# Fitting a minibinder to a bacterial response regulator

How can a small protein cover a greasy patch that is bordered by charges of both signs? The site on this target, a bacterial response regulator with a CheY-like receiver domain, offers methionine, leucine and phenylalanine side chains, with lysines and aspartates close by. A binder has to bury the first group while accommodating the second.

The target sequence is: MTLVLYVDDDAMSLKLLEKTSLLLGYEVLICPSPKRSIALACEKQPNVIVVDMNMHEMDGVTLIRALRNQADTRHIPVLVLSATETAVGQPSSMAAGANGYLSKPVDFDELSQAIDRVLAMQK

The starting minibinder, 69 residues long, is: MSNREKIEYARENIDSSEIDYIYQRMEELFERVDRAGREEKEELLREVQRIEREAEEFFREVDEFIRRQ

The two are predicted to dock like this:
Amino acid sequence: MTLVLYVDDDAMSLKLLEKTSLLLGYEVLICPSPKRSIALACEKQPNVIVVDMNMHEMDGVTLIRALRNQADTRHIPVLVLSATETAVGQPSSMAAGANGYLSKPVDFDELSQAIDRVLAMQK
Amino acid sequence: MSNREKIEYARENIDSSEIDYIYQRMEELFERVDRAGREEKEELLREVQRIEREAEEFFREVDEFIRRQ
Repeated sequence: MTLVLYVDDDAMSLKLLEKTSLLLGYEVLICPSPKRSIALACEKQPNVIVVDMNMHEMDGVTLIRALRNQADTRHIPVLVLSATETAVGQPSSMAAGANGYLSKPVDFDELSQAIDRVLAMQK
Repeated sequence: MSNREKIEYARENIDSSEIDYIYQRMEELFERVDRAGREEKEELLREVQRIEREAEEFFREVDEFIRRQ
């Protein structure tokens, strides 16, 4: 069973992602705090982390870098989910260590395919 | 701007009634998801997809309004 951690400071977005992911057959953790999400990822060891790019207290690029700087989480695949246009947001996300970039509004087939892809690439 | 901030902006400067209604419909849909058996899965995914697109369109419209002043 795949465990997905969603990090997004918007409560309704988190709930939508949680309900959708349960329908898709994933186990789900949601975290509204990017700062707290680092410790949560260390503790729960999700198979993939999905990070919103535009968060109030810490943007997604900063969170990705923090995850990559910790031994307990640096191996976990990270997908970015963002309303920012791909050409604008993807380069910095990938440079920070993201494994994929998805645009809002969320296409749930694309999300499922991206999750499966990053898990298949993991050794 | 966060979605929460966009809703507050719309409440003060435009109108938030549309997104309030969309969020109410989301909550009702999520309750159906919680009760769902396997047979309803595909239908519910399509409904969640559609309502998420409605919400994103609202937020795009708020962004457009802000840009125009």

Its second helix lies across target M12, L16, L23 and F108, while its short first helix reaches target D10. Nothing here is measured: the structures are predicted, and each effect on binding is a computational judgment of the modelled interface. Every round makes one substitution in the template, the best design so far.

## Round 1: E56R

Q: Is the E56R variant an improvement over the template for binding the target?

A: No, it is a predicted step backward. Arginine lies against target K104 and P105 as glutamate does, but probably suffers from bringing a positive charge to the lysine. Nearby, binder E52 and R53 lose contact with P105, and E52 loses its hydrogen bond to the target V106 backbone.

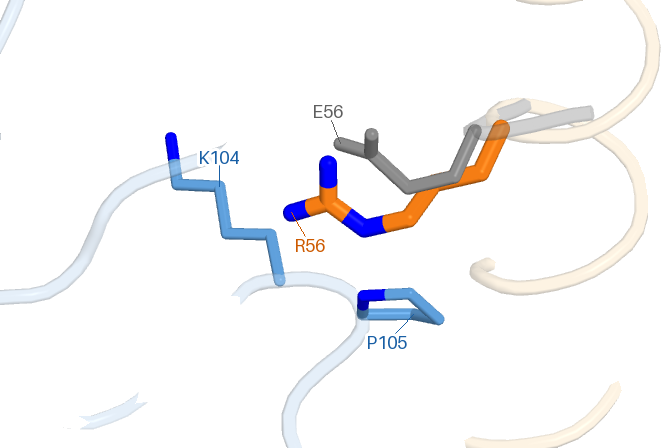
E56R beside target K104 and P105, with the old side chain gray, the new one orange and target residues blue. Each close-up shows one of several predicted models, with close polar atoms joined by dashes; the description keeps to bonds found in a majority of the models.

## Round 2: L45Q

Q: Is binding preserved, improved or reduced following L45Q?

A: Reduced, the prediction says. Leucine, on the second helix, rests against target L23 and L24. Glutamine keeps L23 and hydrogen bonds to its backbone, but lets go of L24. The polar bond seems a poor trade for nonpolar packing.

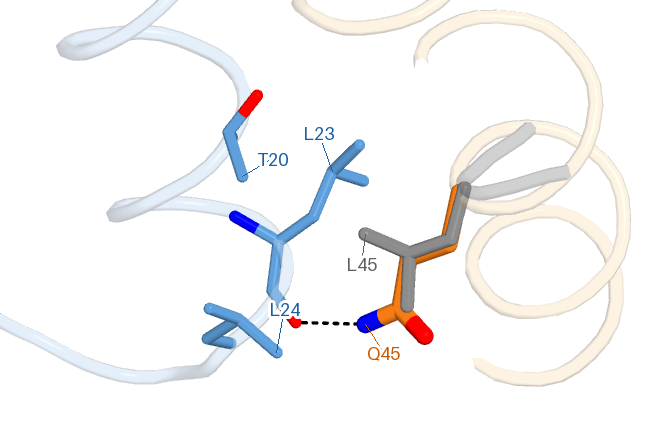
L45Q with target T20, L23 and L24.

## Round 3: F30Y

Q: Can you tell me whether F30Y damages the interface?

A: No, predicted binding holds. Both rings sit among target M12, K15, L16 and K19, and tyrosine adds hydrogen bonds to the M12 and L16 backbones. Elsewhere, bonds form to target D10 and H56, while binder V33 and K41 lose their contacts. With no net gain, the template keeps F30.

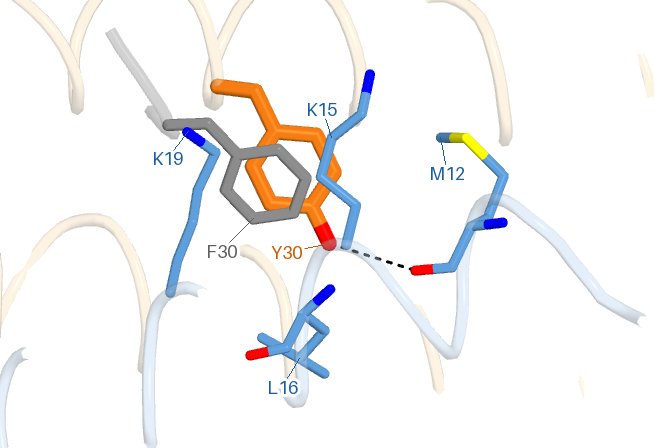
F30Y among target M12, K15, L16 and K19.

## Round 4: E27K

Q: Is E27K harmful or helpful?

A: Harmful, going by the model. Glutamate touches target M12 and forms a salt bridge with K15. With lysine, the binder adopts a different pose that puts this position against target P105 and D107. Swapping attraction to K15 for repulsion may disfavor the original arrangement.

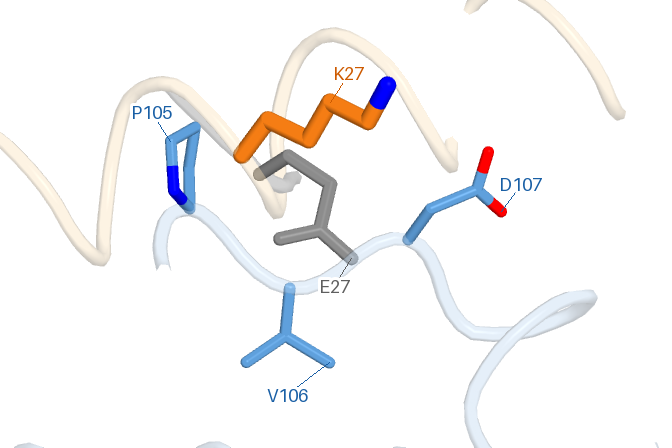
E27K with target P105, V106 and D107, the old binder overlaid on the new pose.

## Round 5: E27V

Q: Does the E27V variant improve on the template?

A: No, it is a large predicted step backward, and the model cannot place the binder with confidence. Valine is too short to mimic glutamate and has no charge to offer target K15. Simply avoiding a positive charge here does not appear to be enough.

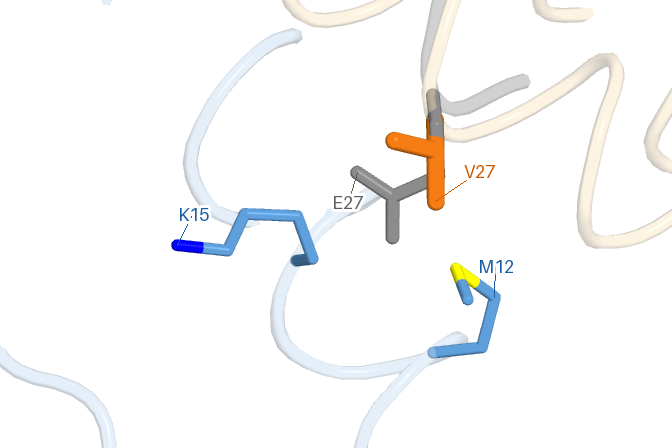
E27V near target M12 and K15.

## Round 6: F30N

Q: Does F30N preserve, improve or reduce binding?

A: It sharply reduces predicted binding, leaving no reliable pose. Small, polar asparagine probably cannot replace the ring's cover over target M12, L16 and the carbon chains of K15 and K19.

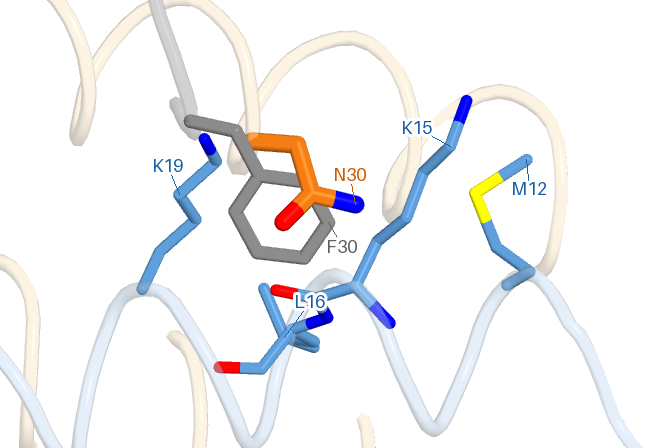
F30N with target M12, K15, L16 and K19.

## Round 7: E18K

Q: Would E18K damage the interface?

A: No, it is predicted to benefit binding, and the template now carries it. Neither residue at this position, early in the second helix, makes steady target contact. Binder S2 gains target M55, and N3 and E5 hydrogen bond to target D10 and H56, while V33 and K41 lose contacts. F30Y shows similar shifts without a gain, so the contacts do not really explain this result.

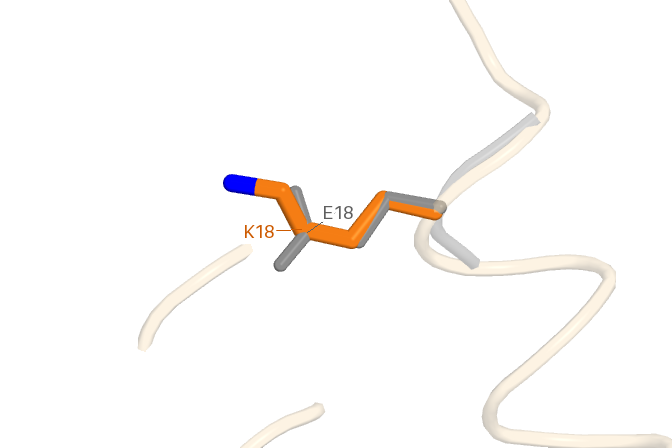
E18K, the old binder overlaid on the new pose, with no target residue close enough to draw.

## Round 8: E52R

Q: Does E52R help or harm?

A: It does considerable harm in the prediction. In this template, glutamate only grazes target S13 and L16, whereas arginine packs against L16 and F108. The added contact does not account for the loss. A bulky positive group may be unwelcome on a nonpolar surface close to target K104.

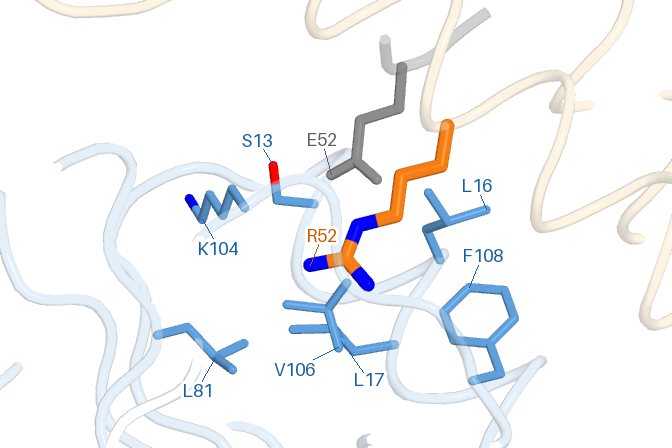
E52R with target S13, L16, K104, V106 and F108 among the surrounding residues.

## Round 9: L45Q

Q: Is L45Q an improvement on the template that carries E18K?

A: No, it is predicted to be far worse. Here leucine touches target K19 and F108, while glutamine touches only L23. Binder V33 and L44 pick up contacts, but S2, N3 and E5 each lose one at the other end of the site. Both backgrounds suggest that position 45 prefers a nonpolar side chain.

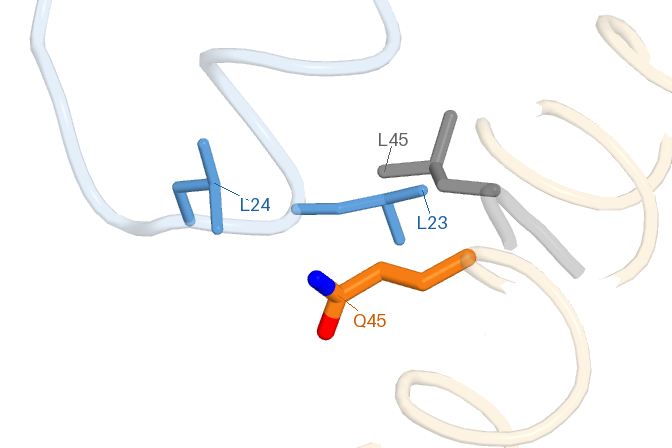
L45Q with target L23 and L24, the old binder overlaid on the new pose.

## Round 10: E56K

Q: Is binding preserved, improved or reduced after E56K?

A: Greatly reduced, by the model's estimate, and the binder's placement becomes uncertain. The glutamate it replaces lies against target K104. Lysine, like arginine before it, reverses the charge, which points to repulsion as the likely cause.

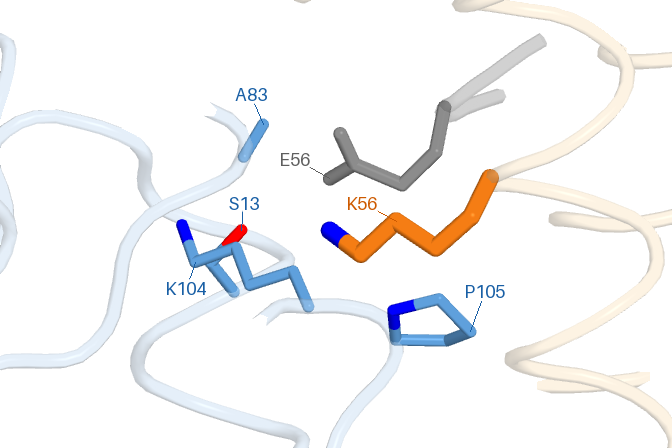
E56K with target S13, A83, K104 and P105.

## Round 11: V48W

Q: Can you say whether V48W damages the interface?

A: Yes, predicted binding suffers badly, and no trustworthy pose emerges. Valine sits against target L16, in the middle of the nonpolar patch. Tryptophan is hydrophobic too, but probably too large for the space between the two proteins.

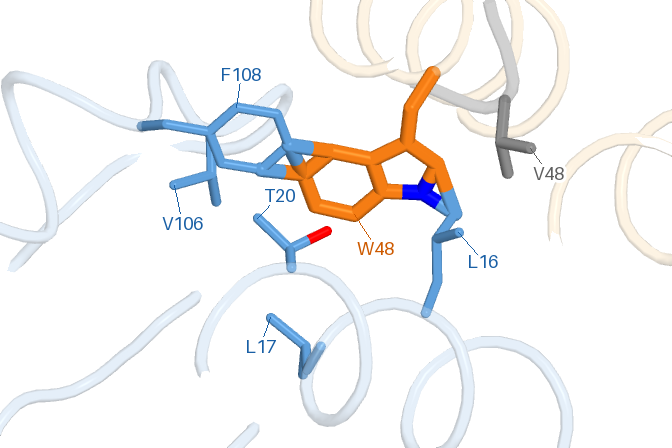
V48W among target L16, L17, T20, V106 and F108.

## Round 12: Y23T

Q: Is Y23T helpful or harmful?

A: Very harmful, as modelled, with no dependable docking arrangement. The binder's tyrosine lays its ring on target M12 and hydrogen bonds to D10. Threonine also has a hydroxyl, but likely lacks the reach to do either job.

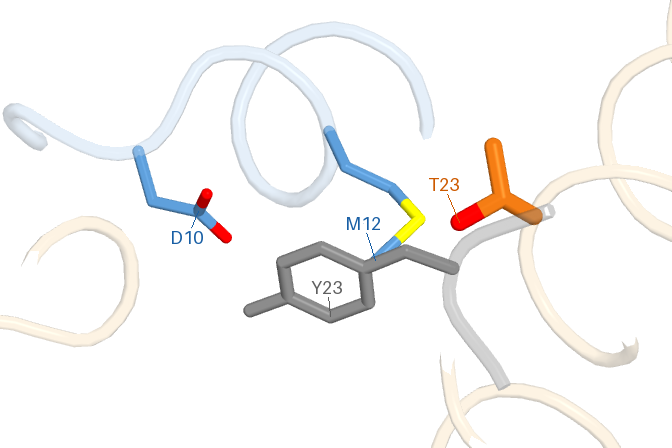
Y23T beside target D10 and M12.

## Round 13: F30L

Q: Does the F30L variant bind the target better than the template?

A: No, the two are predicted to be on par, so F30 stays. Leucine keeps target L16 and K19 but gives up M12 and K15, while binder Y23, V33 and L45 gain packing. Taken with tyrosine and asparagine, this suggests that hydrophobic bulk matters here more than an aromatic ring.

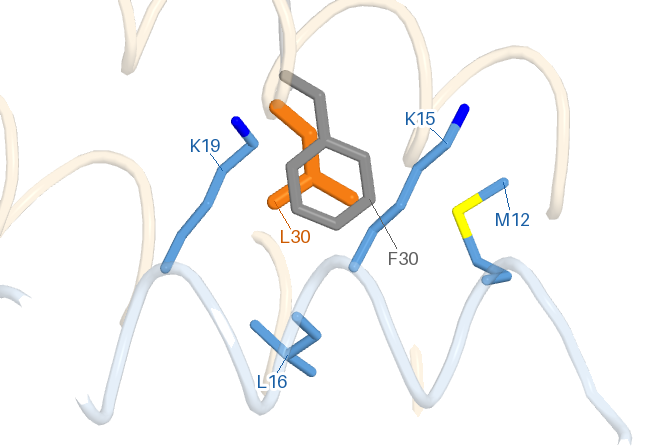
F30L with target M12, K15, L16 and K19.

## Round 14: E27Y

Q: Following E27Y, is binding preserved, improved or reduced?

A: Strongly reduced, according to the prediction. Glutamate rests on target M12, whereas tyrosine finds no steady partner. Every replacement tried here removes the negative charge, which may matter near target K15, although this template shows no salt bridge to it.

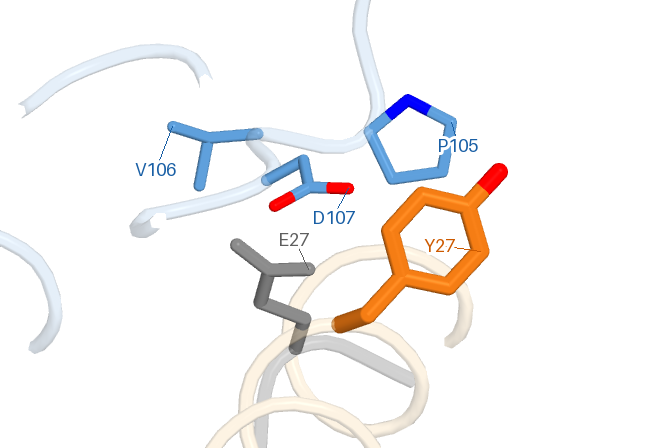
E27Y with target P105, V106 and D107, the old binder overlaid on the new pose.

## Round 15: A36S

Q: Does A36S damage the interface?

A: No, binding is expected to benefit, and S36 joins K18 in the template. Neither alanine nor serine steadily touches the target. Binder V33 regains target K19 and L23, and L45 shifts from K19 to L23, which binder E42 releases. Serine may subtly reposition this stretch of the second helix, but any such effect is indirect.

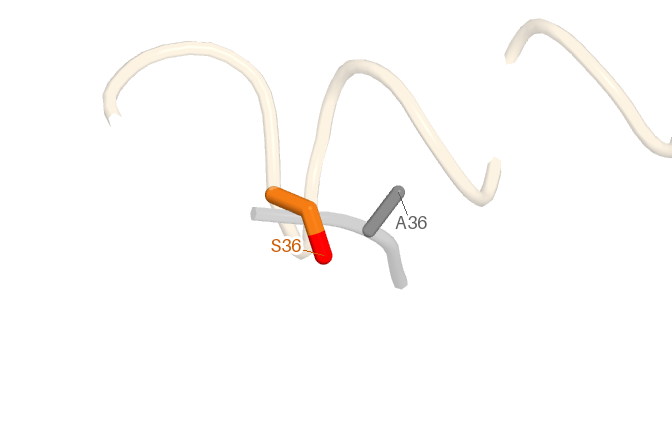
A36S, with no target residue close enough to draw.

## Round 16: N3D

Q: Is N3D harmful or helpful?

A: Markedly harmful, the model indicates. Asparagine, in the first helix, hydrogen bonds to target D10 and S13. Aspartate has nearly the same shape, but loses both bonds and puts a negative charge beside D10, so repulsion is the likely problem. Binder Y23 also loses its bond to D10, and a regained salt bridge from binder E27 to target K15 does not compensate.

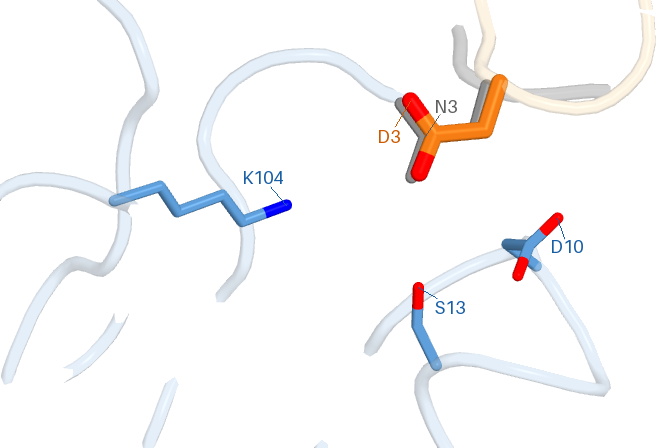
N3D with target D10, S13 and K104.

## Round 17: I51L

Q: Is the I51L variant an improvement over the template?

A: No, it is computed to be a step backward. Isoleucine just brushes target L16, and leucine makes no steady contact. Binder V33 loses target K19 and L23, and L45 loses L24, while binder R38 and E42 move onto L23. The different branching may alter how the helix sits, though the direct contact explains little.

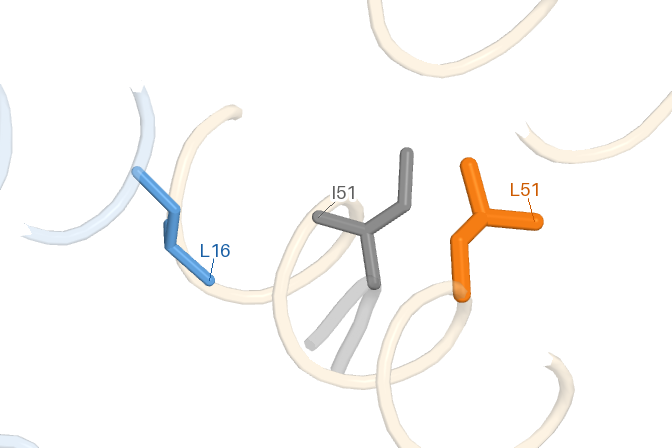
I51L near target L16.

## The resulting design

The best design is E18K+A36S, with a confidently modelled interface and far better predicted binding than the start. Neither substitution makes steady contact with the target.

Its sequence is: MSNREKIEYARENIDSSKIDYIYQRMEELFERVDRSGREEKEELLREVQRIEREAEEFFREVDEFIRRQ

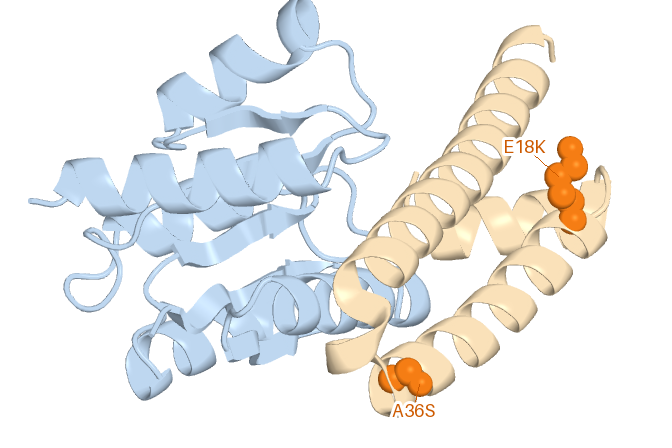
The final complex, with the target pale blue, the binder pale orange and the E18K+A36S side chains as orange spheres.

## What this target wants from a binder

The predictions favor a nonpolar strip along the second helix. Binder position 30 needs a sizable hydrophobic side chain over target L16 and K19, with phenylalanine, tyrosine and leucine all serving. Position 48 suits compact valine against target L16, T20 and F108, and position 45 suits leucine against L23 and L24. Just off the strip, isoleucine is preferred to leucine at 51.

Around the edges, the models favor glutamate at binder positions 27, 52 and 56. In the final complex, E27 touches target M12, E52 hydrogen bonds to the V106 backbone, and E56 forms a salt bridge with K104. Target D10 is best met by neutral hydrogen bond donors, binder N3 and Y23, with the tyrosine also covering M12. Binder D34 pairs with target K19 and Q49 bonds to the backbone of V106 and F108, though neither is tested by substitution.

The predictions argue against positive charge at 27, 52 or 56, valine or tyrosine at 27, and negative charge at 3. They also disfavor polar amides at 30 or 45, a short side chain at 23 and a bulky one at 48. Positions outside the contact surface deserve attention too, since both predicted gains come from there.